Client: The target is a group I truncated hemoglobin from an uncultured Roseobacter sp.

Target sequence: MSSTFQKYGGFGAVSRVVLSFYEKVLDSDIVGHHFDGVDMPPLMDHQTKFVSALMGGPHAMTDDRLAHVHHALEITVAEFEEIVGLLSEAMREHGMAEADIRQVARDFEARRGFILRPGVQ

Starting nanobody sequence: QVQLVETGGGLVQPGGSLRLSCAASGFSFGFRAMGWARQVPGKGLEWVSYIDVFGDAQYQDSVKGRFTISRDNAKSTVYLQMNSLKPEDTAVYYCATGGARRFRNLSGLSWGQGTQVTVSS

Folding the sequences together gives this model.
């Protein structure tokens, strides 16, 4: 059984989804302000690898590296839900099937503890 | 601080051509859609054209086939080539940036100061 990563075209396809995702994130009234002044190209490289791993691609980033990439994001639960929704929308726009989108979204949710800083409500 | 500066407006006879330019700064240009709207005398603001982060262009029906939008990410500039101009194209043309989905309803965009286009005999 091929991974979702291979099914949809590997890193090239994932990078297109991630670009679409970040266009939506920067446009969001709910979460966009968290990215003011952020250097986007390095962030996109890291997120392409992260999403690839969620889709069953090459090995996931280590916990330390994941925490480093997402450090200082003081986001609420509602903001996190917005981010998950925007990623799902980007995947849908790029032709991913709903079952595959839900699987990626669940895996993203499972890593929520590396994204939310301790003590943020 | 998003800054959008339009140039290239002016007076032209019916059937003529103009090319508008919009120089952008203060944001990650390659991660936002770019576009144009116009304020026609006696009417509200209406969208004209937009180009997404992938370079895919959309046009309102009244300008399709006559206008061409393009972007140069290296120069952080978006262009609108306007051919076969008609008196009803007379308007103040505004450059805008934001999420691609914002361009059809013109809500939540960042705007330039505008440039006058007048099509008259």
């Amino acid at each position: 059984m091929s991974s979702t990563f291979q099914k949809y075209g590997g890193f090239g396809a994932v990078s297109r989804v991630v670009l679409s995702f970040y266009e939506k994130v920067l446009d969001s009234d709910i979460v966009g302000h968290h990215f003011d002044g952020v250097d986007m190209p390095p962030l996109m490289d890291h997120q392409t690898k992260f999403v690839s791993a969620l889709m069953g691609g090459p090995h996931a980033m280590t916990d330390d590296r994941l925490a480093h990439v997402h450090h200082a994001l003081e986001i609420t639960v509602a903001e996190f839900e917005e981010i998950v929704g925007l990623l799902s929308e980007a995947m849908r726009e790029h032709g991913m099937a709903e079952a595959d989108i839900r699987q990626v979204a669940r895996d993203f949710e499972a890593r929520r503890g590396f994204i939310l800083r301790p003590g943020v409500q | 601080q998003v800054q959008l500066v339009e140039t290239g407006g002016g007076l032209v006879q019916p059937g003529g051509s103009l090319r508008l330019s919009c120089a952008a700064s203060g944001f990650s240009f390659g991660f936002r859609a770019m576009g144009w709207a116009r304020q026609v005398p006696g009417k509200g603001l209406e969208w004209v054209s937009y180009i997404d982060v992938f370079g895919d262009a959309q046009y309102q029906d009244s300008v399709k086939g006559r206008f061409t939008i393009s972007r140069d990410n290296a120069k952080s500039t978006v262009y609108l080539q306007m051919n076969s101009l008609k008196p009803e194209d007379t308007a103040v043309y505004y450059c805008a940036t934001g999420g691609a989905r914002r361009f059809r309803n013109l809500s939540g965009l960042s705007w330039g100061q505008g440039t006058q286009v007048t099509v008259s005999s």

Consultant: All structures and binding changes here are computed predictions, not experimental observations.

Client: Numbering each chain sequentially, take F54R in the binder's CDR2. True or false: this candidate would outperform the starting design.

Consultant: False, it is predicted to bind far worse. The binder's Phe54 rests against Arg16, Leu19, Ser20 and His94 on the target's helices. With arginine there, no reliable binding arrangement emerges, plausibly because a long, positive side chain would sit beside the target's positive Arg16. Phe54 stays.

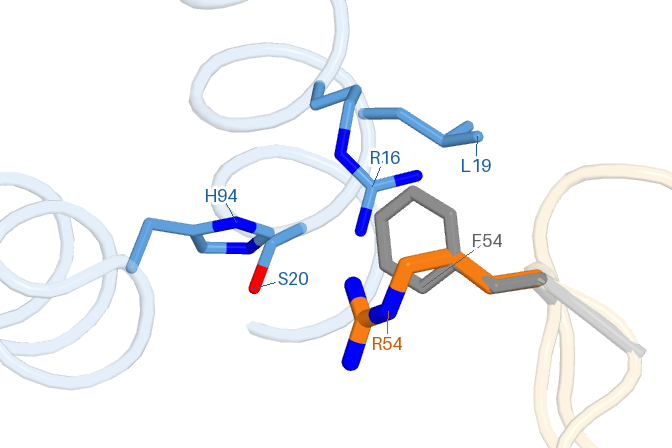
F54R is overlaid on the earlier pose, with the old side chain gray, the new one orange, and target residues Arg16, Leu19, Ser20 and His94 blue. These views use one predicted model apiece and draw its polar contacts as dashes; the description keeps to bonds found in a majority of the models.

Client: How does F54Y affect affinity?

Consultant: Predicted affinity falls sharply, so the starting design stands. Tyrosine keeps the ring and adds only a hydroxyl, yet the binder's placement becomes uncertain. The site between the target's Arg16 and His94 may have no room for the extra length.

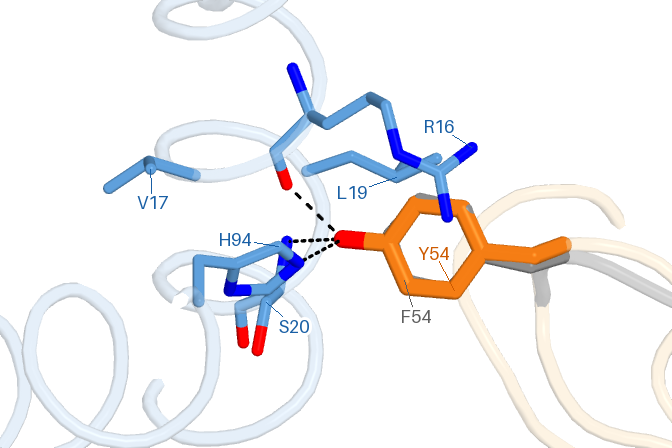
F54Y is shown with target residues Arg16, Val17, Leu19, Ser20 and His94.

Client: Does S28W, in CDR1, impair binding?

Consultant: No, it improves predicted binding and is carried forward. The binder's Ser28 touches only the target's Met40. Trp28 spreads across Asp39, Met40 and Pro41, where a target loop meets a helix, and hydrogen-bonds to the backbone of Val38. The indole probably suits this spot by combining a broad nonpolar face with a hydrogen-bond donor.

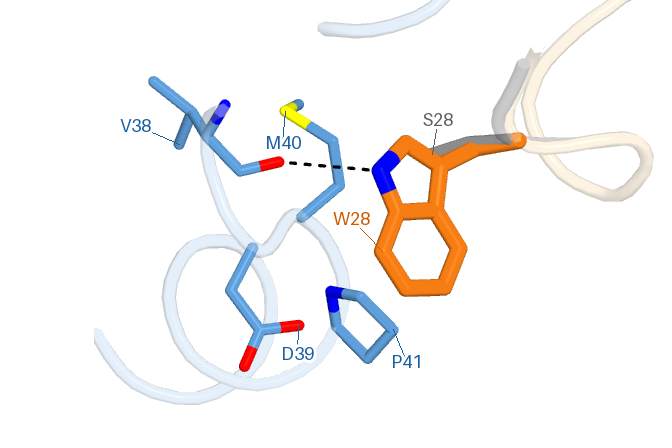
S28W is shown with target residues Val38, Asp39, Met40 and Pro41.

Client: Suppose I claim that a candidate with A100S, in CDR3, binds about as well as the best design so far. True or false?

Consultant: True, the predictions are about equal. The binder's Ala100 hydrogen-bonds through its backbone to the target's Glu23. Serine keeps that bond and adds another through its hydroxyl, but with no clear benefit here, so Ala100 stays.

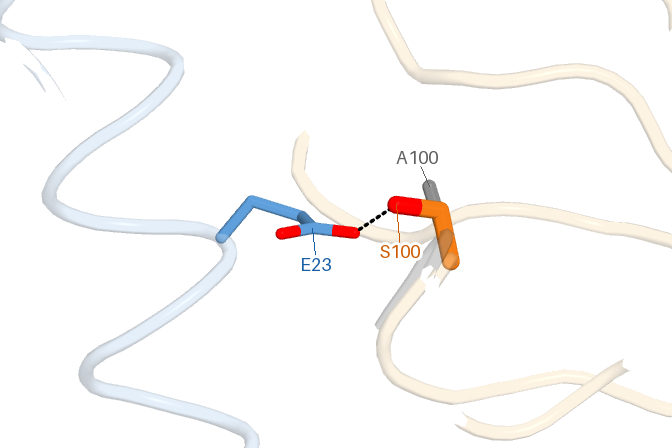
A100S is shown with the target's Glu23.

Client: What does A33Y, in CDR1, do to binding?

Consultant: It greatly weakens predicted binding and is dropped. The binder's Ala33 only grazes the target's Glu23, and the tyrosine candidate finds no convincing fit. A bulky ring may crowd a space that accommodates a methyl group.

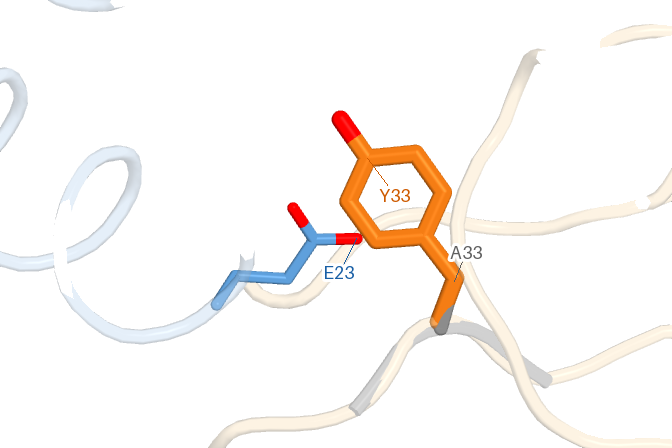
A33Y is overlaid on the earlier pose beside the target's Glu23.

Client: True or false: F54K would outperform the best design so far.

Consultant: False, its computed binding is far worse, and Phe54 remains. The ring's packing against the target gives way to an unresolved complex. As with arginine, a long, positive side chain seems ill suited to the neighborhood of the target's Arg16.

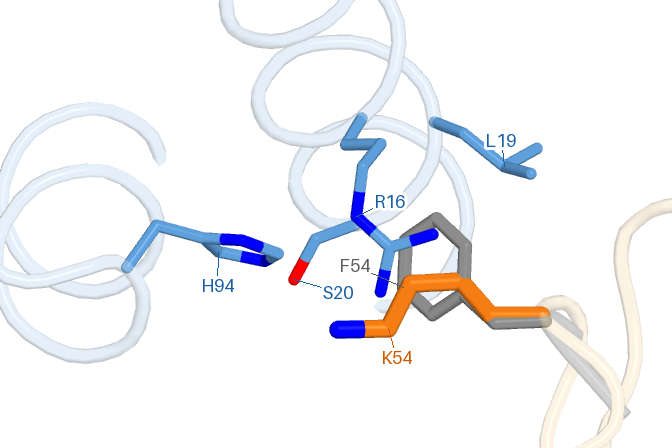
F54K is overlaid on the earlier pose with target residues Arg16, Leu19, Ser20 and His94.

Client: How would you rate the effect of F31N, in CDR1, on affinity?

Consultant: Modelled affinity drops steeply, so Phe31 is kept. Its ring nestles among the target's Leu19, Tyr22, Leu26, Met40, Pro41 and Met44, a largely hydrophobic patch. Small, polar asparagine probably cannot cover that surface, and the candidate has no dependable position on the target.

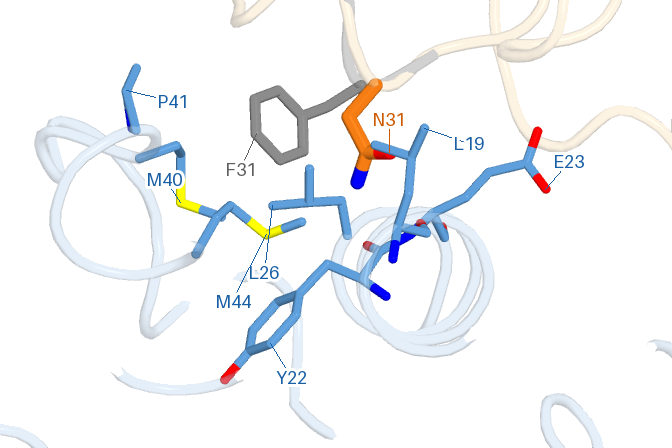
F31N is shown with target residues including Leu19, Tyr22, Leu26, Met40, Pro41 and Met44.

Client: Does G98N, in CDR3, impair binding?

Consultant: Yes, predicted binding is severely impaired, and the edit is set aside. The binder's Gly98 just brushes the target's Glu23 and Asp27, yet asparagine leaves the complex poorly defined. Those light contacts explain little; perhaps the loop needs glycine's small size or backbone freedom.

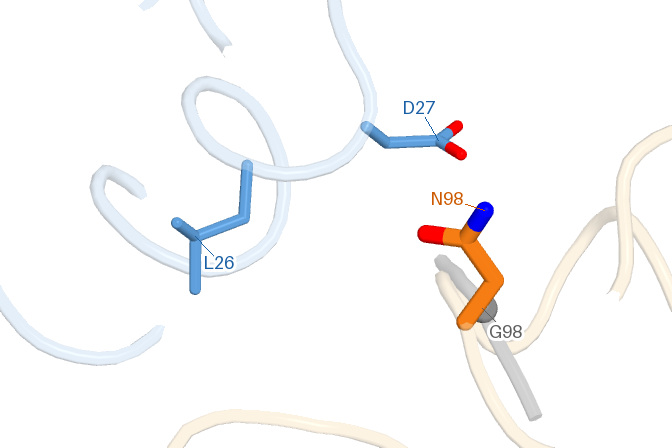
G98N is shown with target residues Leu26 and Asp27.

Client: Is it true that R101A, also in CDR3, would tie with the best design so far?

Consultant: No, it is expected to bind worse. The binder's Arg101 forms a salt bridge with the target's Asp27, whereas alanine makes no lasting contact. Losing that charge pair is the likely cost, even with the binder's Arg102 engaging the same aspartate. Arg101 stays.

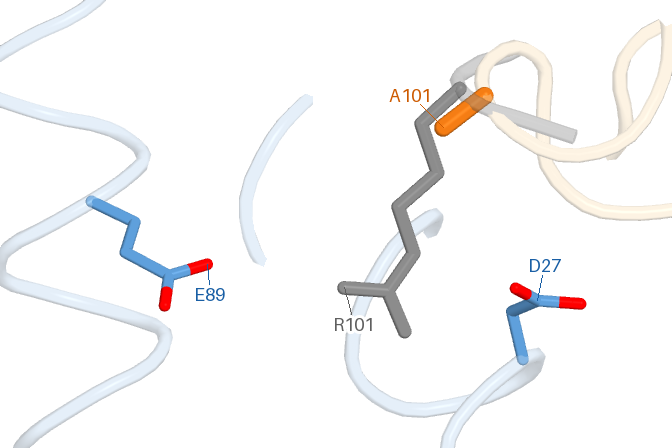
R101A is shown with target residues Asp27 and Glu89.

Client: What does F54N do to binding?

Consultant: It strengthens predicted binding and joins S28W in the best design so far. Asn54 gives up the ring's contacts with the target's Leu19 and His94, but still lies against Arg16 and hydrogen-bonds to both the Arg16 backbone and Ser20. Elsewhere, the binder's Asp56 gains a salt bridge to Arg16, while its Phe31 loses contact with the target's Tyr22. A compact, neutral amide seems to match the polar groups on this helix better than a ring does.

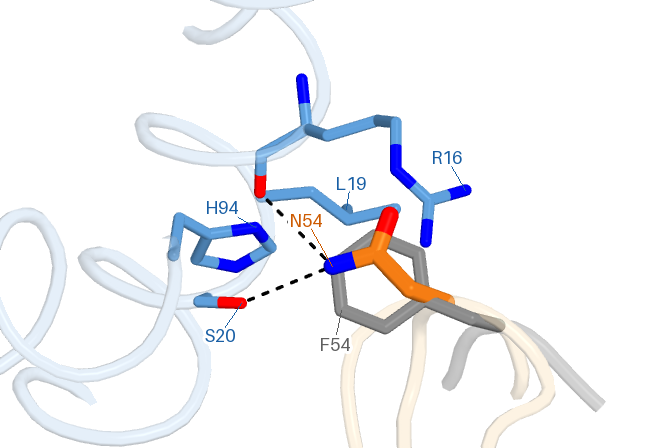
F54N is shown with target residues Arg16, Leu19, Ser20 and His94.

Client: True or false: R32Q, in CDR1, would beat the best design so far.

Consultant: False, it is predicted to do far worse and is not kept. The binder's Arg32 has no persistent contact with the target, yet with glutamine no trustworthy complex forms in the prediction. The contacts don't explain this. Arginine might support the loop's shape or help attract the target's acidic surface.

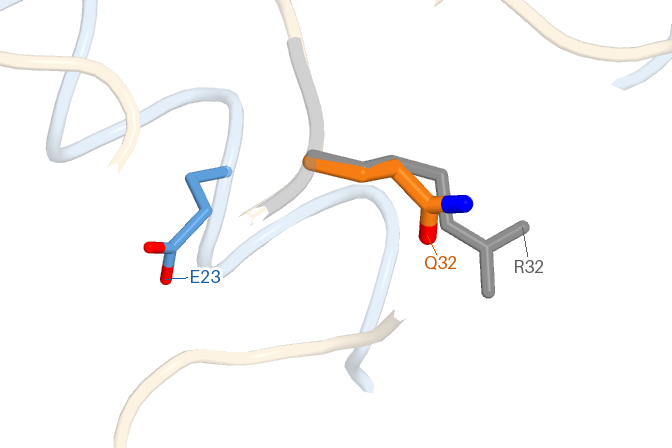
R32Q is overlaid on the earlier pose beside the target's Glu23.

Client: How does A100S affect affinity now that Asn54 is present?

Consultant: Computed affinity increases, and the edit is carried forward. As before, Ser100 keeps alanine's backbone hydrogen bond to the target's Glu23 and adds one from its side chain. This time the binder's Val53 also gains a backbone hydrogen bond to Glu23, although the binder's Asp52 ends up close to that like charge. Only position 54 distinguishes the two A100S candidates, so Asn54 may let CDR2 and CDR3 close around Glu23 together.

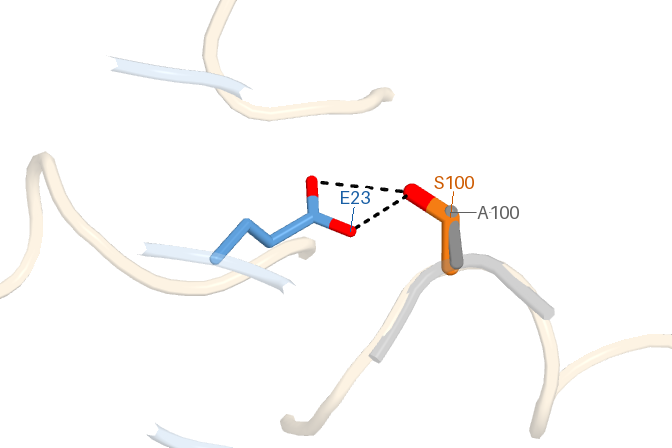
A100S is shown beside the target's Glu23.

Client: Does W28T impair binding?

Consultant: Yes, modelled binding suffers, so Trp28 stays. Threonine barely reaches the target's Met40, losing the hydrogen bond to Val38 and the packing across Asp39 to Pro41. Like the original serine, it is probably too short to span this surface.

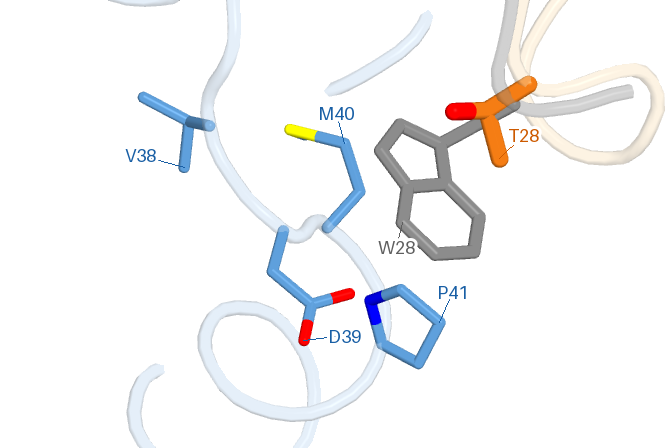
W28T is shown with target residues Val38, Asp39, Met40 and Pro41.

Client: The N54D candidate and the best design so far bind about equally: true or false?

Consultant: False, the candidate's predicted binding is far worse, and Asn54 stays. Asparagine hydrogen-bonds to the target's Ser20 and Arg16 backbone, while aspartate yields no credible binding geometry. The two are similar in size, which points to chemistry: aspartate cannot donate a hydrogen bond to a backbone carbonyl, and its charge may be costly to bury.

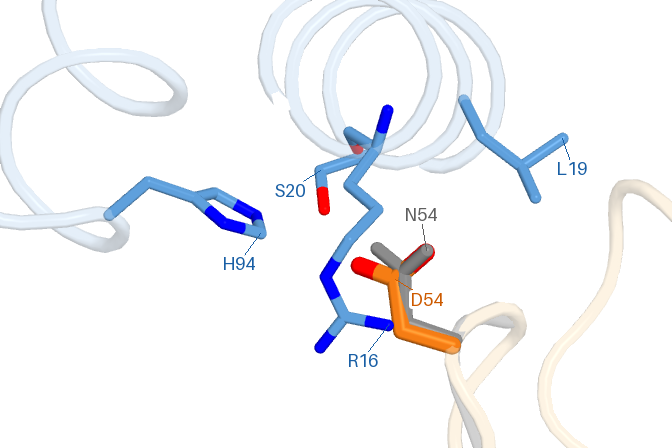
N54D is overlaid on the earlier pose with target residues Arg16, Leu19, Ser20 and His94.

Client: What does D56N, in CDR2, do to binding?

Consultant: Nothing notable; predicted binding holds steady, and Asp56 is retained. Its earlier salt bridge to the target's Arg16 does not persist in the best design so far, and Asn56 makes no stable contact either. The binder's Asp52 is no longer close to the target's Glu23, but that brings no evident gain.

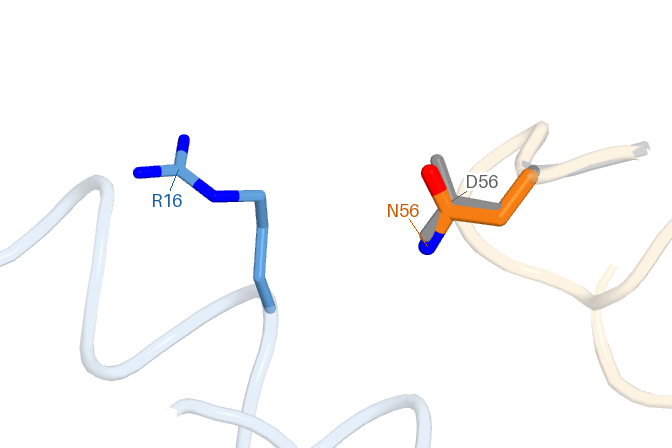
D56N is shown with the target's Arg16.

Client: Which design comes out best overall?

Consultant: The one carrying S28W/F54N/A100S. It is predicted to bind far better than the start, with moderate confidence in its modelled interface.

Its sequence is: QVQLVETGGGLVQPGGSLRLSCAASGFWFGFRAMGWARQVPGKGLEWVSYIDVNGDAQYQDSVKGRFTISRDNAKSTVYLQMNSLKPEDTAVYYCATGGSRRFRNLSGLSWGQGTQVTVSS

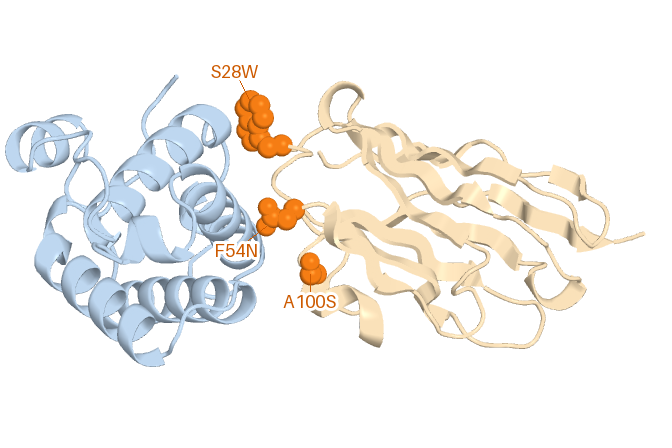
The final complex is shown with the target pale blue, the binder pale orange, and the side chains changed by S28W/F54N/A100S as orange spheres.

Client: So what does this target want from a binder?

Consultant: In CDR1, the predictions favor large aromatics: Trp28 over the target's Val38 to Pro41, and Phe31 against its Leu19, Met40, Pro41 and Met44. In CDR2, the favored design has Val53 against the target's Leu19 and Glu23, and a small, neutral amide, Asn54, bonding to its Arg16 and Ser20. In CDR3, hydrogen-bond donors and positive charges meet the target's acidic residues. Ser100 bonds to Glu23, helping once Asn54 is present, while the Gly99 backbone, Arg101 and Arg102 converge on Asp27, with Arg102 also reaching Asp29.

On the binder, the predictions argue against charged residues or tyrosine at 54, small polar residues at 28 or 31, and alanine at 101. They also favor leaving Ala33 and Gly98 small and keeping Arg32, even though these make little or no direct contact with the target.